# Reading an Interface: A Nanobody on Bacterial Peptide Deformylase

## The starting design and how it sits

The target is bacterial peptide deformylase, the enzyme that removes the formyl group from newly made proteins. The binder is a nanobody, a single antibody domain that makes contact through three loops, CDR1, CDR2 and CDR3. Residues are numbered sequentially along each chain, not by an antibody scheme.

Target sequence: MPKNHICLYPDEVLKIRAGEIGNIDLEIIDLAEDMKNIMYTAPGVGLAAPQVGFSRRLILVDPTANKEPGNLTTLINPVIIEQEGSDTDSEMCLSVPEVSVDVPRAERIVVQGVTLEGKEIRIEAEGFLARIFQHEIDHLDGKVILDYASHLKRSIYLKKRKKGKL

Starting design: QVQLQESGGGSVQAGGSLKLSCAASGRISKGMNMGWFRQAPGQDREFVATIWWFGSTEYADSVKGRFTISRDNAKNTGYLQMNSLKPEDTAVYYCAAVIWRPGTGEEHYLYWGQGTQVTVSS

Every structure and ranking here was computed with a structure prediction model, and no experiment has confirmed any of them.

In the starting pose, CDR1 faced an acidic strand region of the target: binder Arg27 formed a salt bridge with target Asp102, Lys30 formed one with Asp87, and Ser29 hydrogen-bonded to Asp89. CDR2 lay over target Pro63, Thr64, Lys67 and Glu68, with Trp52, Trp53 and Phe54 supplying aromatic surface, Ser56 a hydrogen bond to Glu68 and Glu58 a salt bridge to Lys67. In CDR3, Trp100 was surrounded by target Val45, Glu91, Phe128, Arg131, Ile132 and His135, while Ile99, Pro102 and Leu110 made smaller contacts nearby. Each mutant below was compared with the reference, meaning the best design up to that point.

## CDR1 and CDR2 at the polar edge

Arg27Lys and Ser56Thr were made together, and the mutant ranked better than the starting design, becoming the new reference. Binder Lys27 paired with target Asp87 instead of Asp102 and hydrogen-bonded to the backbone of Thr88, while Lys30 gave up its own bridge to Asp87. Thr56 kept the hydrogen bond to Glu68. Both replacements preserved the chemistry of their sites, and their effects cannot be separated.

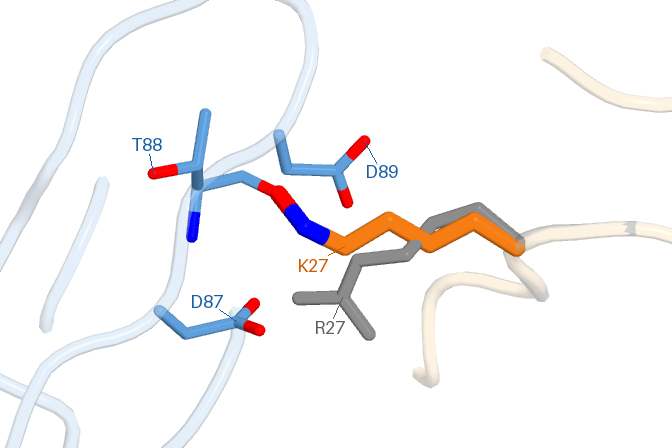
Arg27Lys beside target Asp87, Thr88 and Asp89, with the old side chain in gray, the new one in orange and the target's residues in blue. These views use one predicted model apiece and draw its polar contacts as dashes; only those that persist from model to model count as bonds in the text.

Thr56Asn, a single replacement in CDR2, ranked worse, so the reference stayed as it was. Asn56 still hydrogen-bonded to target Glu68, and Tyr111 even gained a hydrogen bond to Ser100. Binder Trp100 lost its contact with Met92, but the contacts offer no clear reason for the drop.

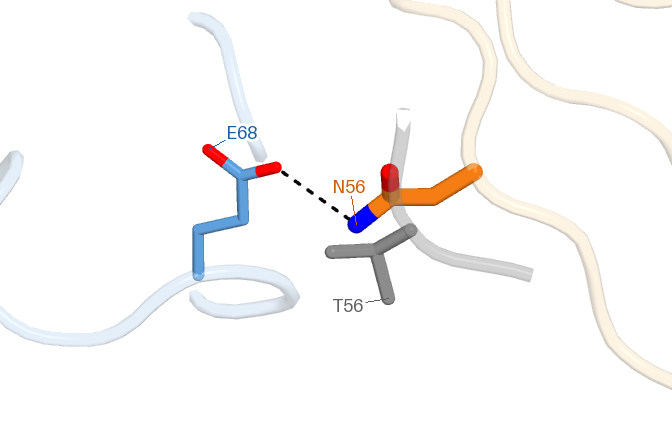
Thr56Asn beside target Glu68.

## The tip of CDR3

With Gly103Ser, the mutant scored above the reference and took its place. Gly103 had only grazed target Pro43; Ser103 rested against it. Pro102 also gained contact with Lys67, and Ile99 with Glu91, though Trp100 lost Met92. A plausible reason is that serine's small side chain filled space that glycine left empty.

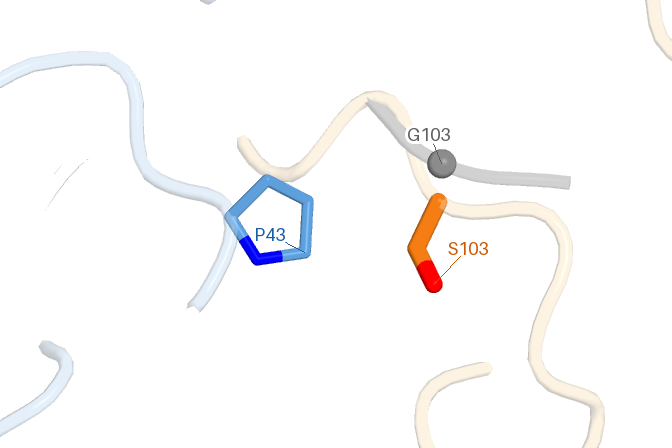
Gly103Ser beside target Pro43.

## CDR1, CDR2 and CDR3 together

Lys27Arg, Thr56Ser and Gly105Thr were combined next, and the calculation favored this mutant, which became the reference. Position 27 had been pairing with target Asp102 in the latest pose; Arg27 kept that bridge, lay against the same residue and hydrogen-bonded to the backbone of Thr88. Ser56 held on to Glu68. Thr105 in CDR3 made no steady contact, as Gly105 had made none, so any contribution from it would have to be indirect. The first two replacements restored the starting residues, but the three effects remain unseparated.

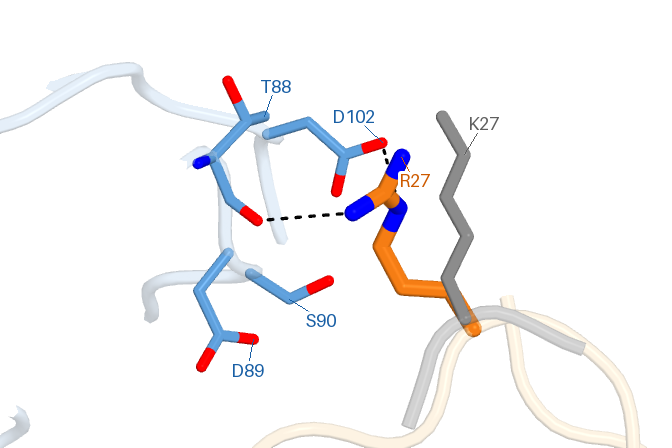
Lys27Arg beside target Thr88, Asp89, Ser90 and Asp102.

## The center of CDR3

Trp100Lys and Arg101Val, neighbors in CDR3, gave a mutant that ranked far worse, and the reference was kept. Trp100 had filled the site lined by Val45, Phe128 and Ile132, and had hydrogen-bonded to the backbone of Ser90. Arg101 had hydrogen-bonded to the backbone of Ala42 and Pro43 and lain against Leu94. The model could not place the altered loop with confidence, so no new contacts can be read. Losing a large aromatic and a charged, hydrogen-bonding side chain together may explain the fall, but not which loss mattered more.

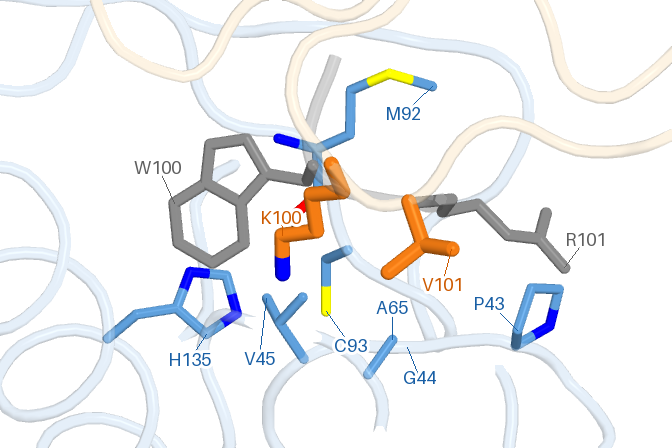
Trp100Lys and Arg101Val beside target Pro43, Gly44, Val45, Ala65, Met92, Cys93 and His135.

Trp52Tyr in CDR2 and Ile99Leu in CDR3 left the ranking about level, and neither was carried forward. Tyr52 still covered target Lys67, one aromatic standing in for another. Leu99 kept Met92 but lost Ser90 and Glu91, while His108 gained a hydrogen bond to the backbone of Ala42. Either the changes were tolerated or they offset each other.

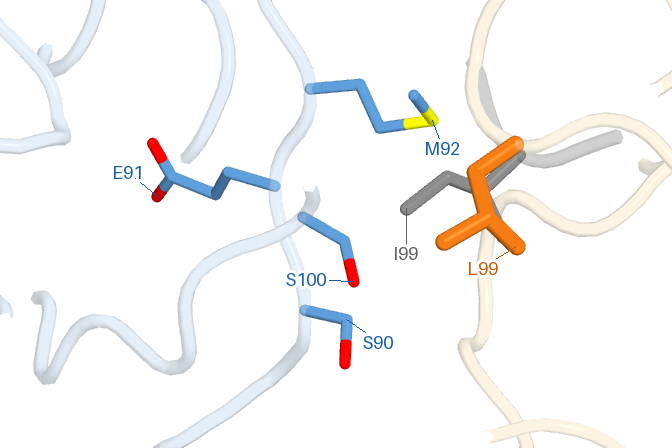
Ile99Leu beside target Ser90, Glu91, Met92 and Ser100.

Trp100Phe, tested alone, scored much the same as the reference, which stayed in place. Phe100 kept Val45, Glu91, Phe128, Arg131 and His135, but lost Ile132 and the hydrogen bond to the backbone of Ser90. The result suggests that a broad aromatic face serves this site even without that hydrogen bond.

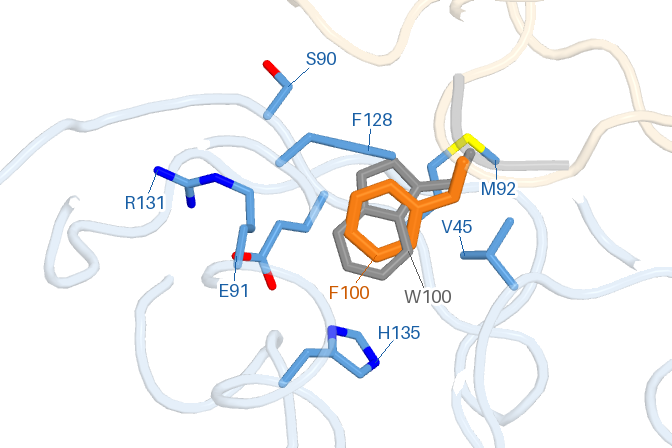
Trp100Phe beside target Val45, Ser90, Glu91, Met92, Phe128, Arg131 and His135.

Arg101Gly was strongly disfavored by the calculation, and the reference did not change. The replacement removed the hydrogen bonds to the backbone of target Ala42 and Pro43 and the contact with Leu94; Gly101 merely brushed Pro43. Contacts at Ser56, Ile99 and Pro102 were lost as well. Glycine has no side chain to reach these partners, which probably accounts for much of the drop.

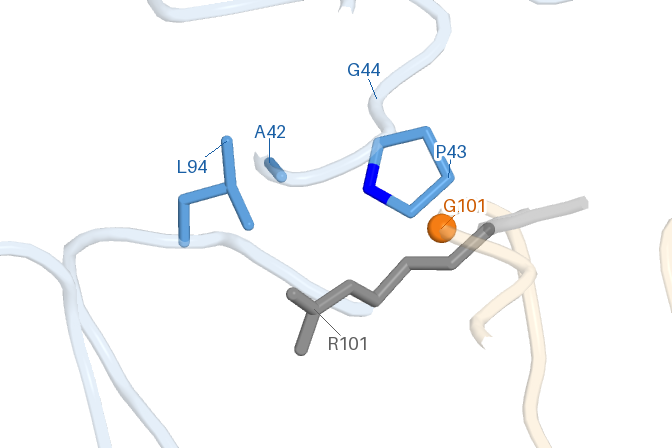
Arg101Gly beside target Ala42, Pro43, Gly44 and Leu94.

Leu110Phe, toward the end of CDR3, made no real difference to the ranking, and the reference remained. Phe110 touched the same target residues as Leu110 had, Met92 and Glu98. Both side chains are hydrophobic, which fits the even result.

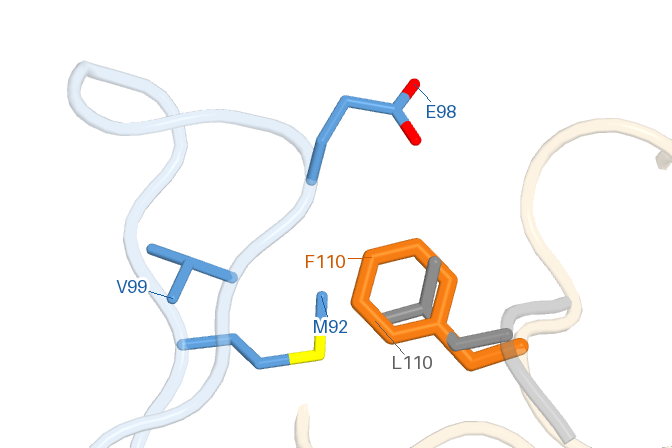
Leu110Phe beside target Met92, Glu98 and Val99.

Glu58Asp in CDR2 and Trp100Gln in CDR3 came together, and the mutant ranked worse, leaving the reference untouched. Asp58 preserved the salt bridge with target Lys67. Gln100, in contrast, kept only Glu91 and Phe128 of Trp100's neighbors, with a new hydrogen bond to the backbone of Met92. The contacts point toward position 100, where a smaller polar chain covers less surface, though the pair was not separated.

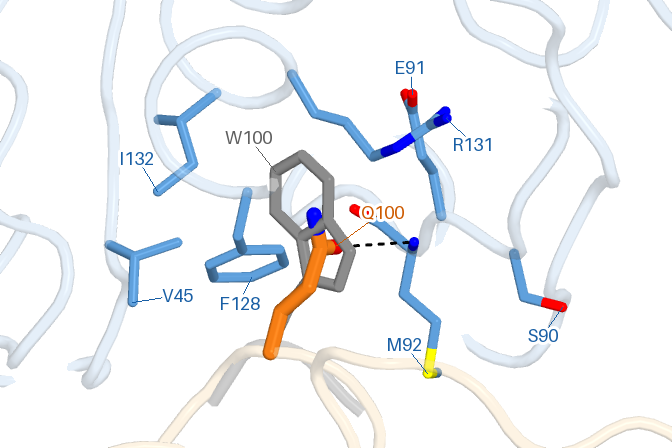
Trp100Gln beside target Val45, Ser90, Glu91, Met92, Phe128, Arg131 and Ile132.

## The three loops around the center

Gly31Lys in CDR1 and Ser56Gly in CDR2 produced a mutant level with the reference, which was retained. Lys31 settled against target Phe128, which Gly31 had only grazed, while Gly56 gave up the hydrogen bond to Glu68. Trp53 also lost its hydrogen bond to the backbone of Pro63. New contact and lost contacts may have balanced, but the pairing hides each effect.

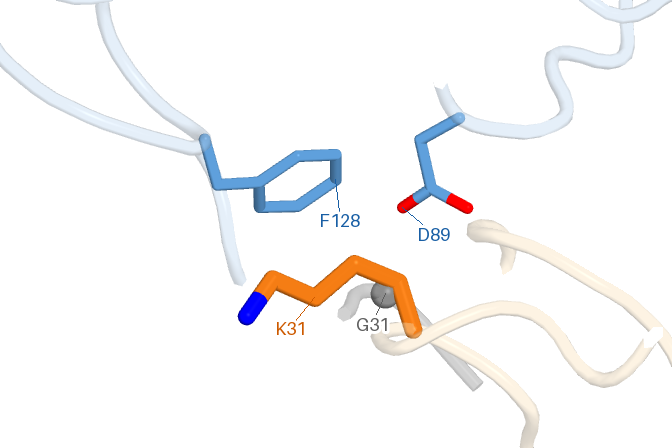
Gly31Lys beside target Asp89 and Phe128.

Arg27His, Trp53Phe and His108Tyr, one in each loop, gave a mutant that scored far below the reference, so none was kept. His27 lost every steady contact, including the bridge to target Asp102. Phe53 stayed on Phe128 but lost Pro63, both the packing and the backbone hydrogen bond. Tyr108 made no steady contact, and His108 had made little. Pro102 also came away from Val45 and Lys67. The fall cannot be assigned to any one replacement.

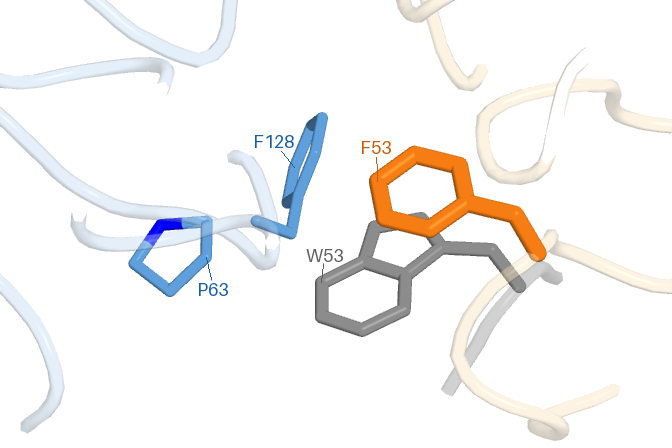
Trp53Phe beside target Pro63 and Phe128.

Trp100Asn, made alone, ranked worse than the reference and was dropped. Asn100 touched only target Phe128, and the hydrogen bond to the backbone of Ser90 disappeared, although Arg101 gained contact with Pro43. A short polar side chain probably leaves much of this site uncovered.

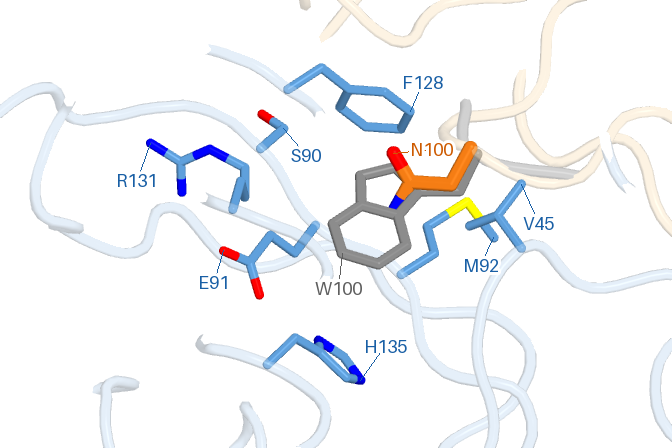
Trp100Asn beside target Val45, Ser90, Glu91, Met92, Phe128, Arg131 and His135.

Ser29Val in CDR1 scored about the same as the reference, which was kept. Val29 cannot make the side-chain hydrogen bond that Ser29 had made to target Asp89, and it only skimmed Asp89 and Ser90. Arg27, however, gained a salt bridge with Asp89 and a hydrogen bond to Ser90, which may have compensated.

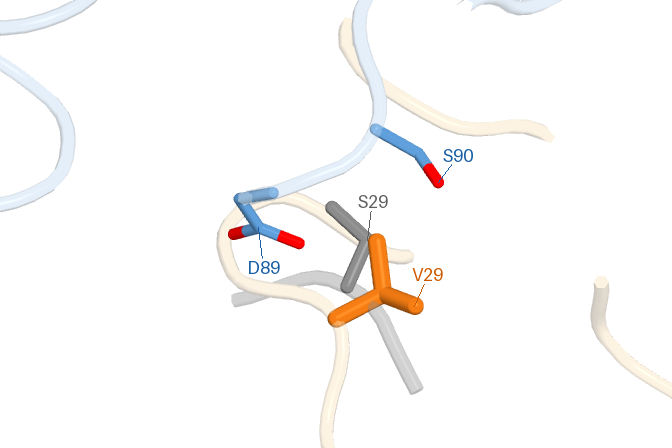
Ser29Val beside target Asp89 and Ser90.

Ser103Phe ranked far worse, and the reference stood. Phe103 still lay against target Pro43, so that contact alone does not explain the result. Ile99 lost Glu91, Pro102 lost Val45 and Leu110 lost Glu98, which suggests that the larger ring disturbed the rest of the loop.

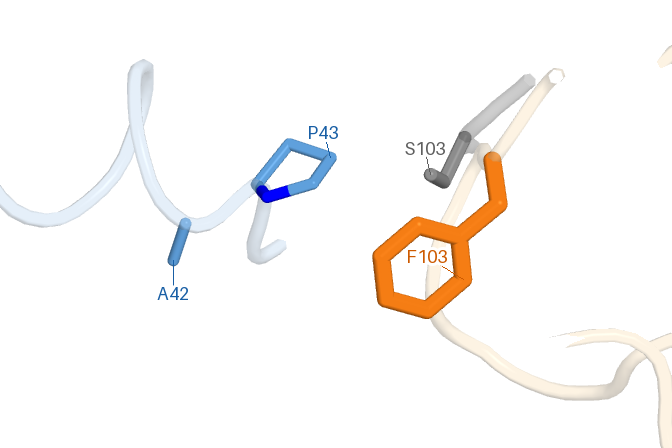
Ser103Phe beside target Ala42 and Pro43.

Arg27Gly left the ranking essentially unchanged, and the reference was retained. Gly27 only grazed target Ser90, having lost the salt bridge and packing at Asp102 and the hydrogen bond to the backbone of Thr88. The contacts alone do not show why so much could go at so little predicted cost.

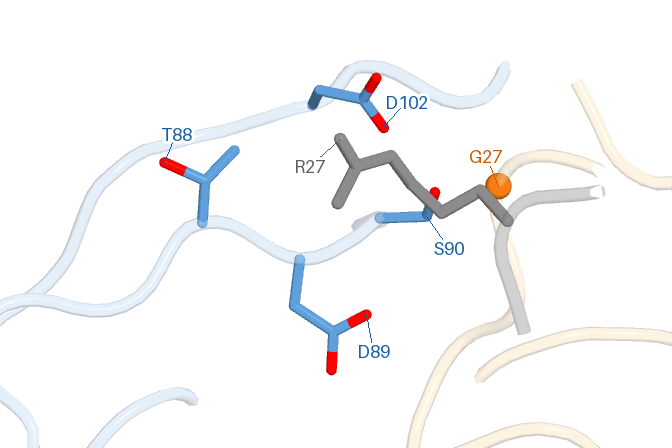
Arg27Gly beside target Thr88, Asp89, Ser90 and Asp102.

## The best design

The best design was therefore the mutant that combined Lys27Arg, Thr56Ser and Gly105Thr on top of Gly103Ser. It ranked far better than the starting design, from which it differs only by Ser103 and Thr105.

Final design: QVQLQESGGGSVQAGGSLKLSCAASGRISKGMNMGWFRQAPGQDREFVATIWWFGSTEYADSVKGRFTISRDNAKNTGYLQMNSLKPEDTAVYYCAAVIWRPSTTEEHYLYWGQGTQVTVSS

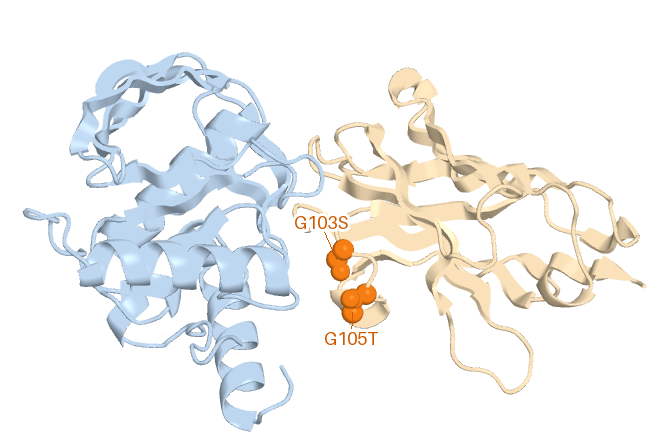
The whole final complex, with the target in pale blue, the binder in pale orange and the side chains that differ from the start as orange spheres.

## What this target wants from a binder

The predictions favor a binder whose CDR3 carries the center of the interface. Position 100 calls for a large aromatic: Trp and Phe ranked alike, Asn alone ranked worse, and Gln and Lys fared poorly in combinations. Position 101 favors Arg, whose side chain reaches the backbone of target Ala42 and Pro43; Gly there was costly by itself. Position 103 favors a small side chain, with Ser above Gly and Phe far below Ser. Thr105 belongs to the best design, but its own effect was never isolated.

The edges look more forgiving. Leu and Phe were equivalent at 110, as were Ser and Val at 29. At 27, a positive charge suits the acidic strands, yet Gly scored about as well as Arg. At 56, Ser and Thr both appeared in favored mutants, Asn ranked below Thr, and Gly was tolerated alongside Gly31Lys. An aromatic at 52 and an acid at 58 kept their contacts with target Lys67, while Trp53 is best left alone, since Phe appeared only in a strongly disfavored combination.

What to avoid, on these predictions, is a small or polar residue at 100, the loss of Arg101, and bulk at 103.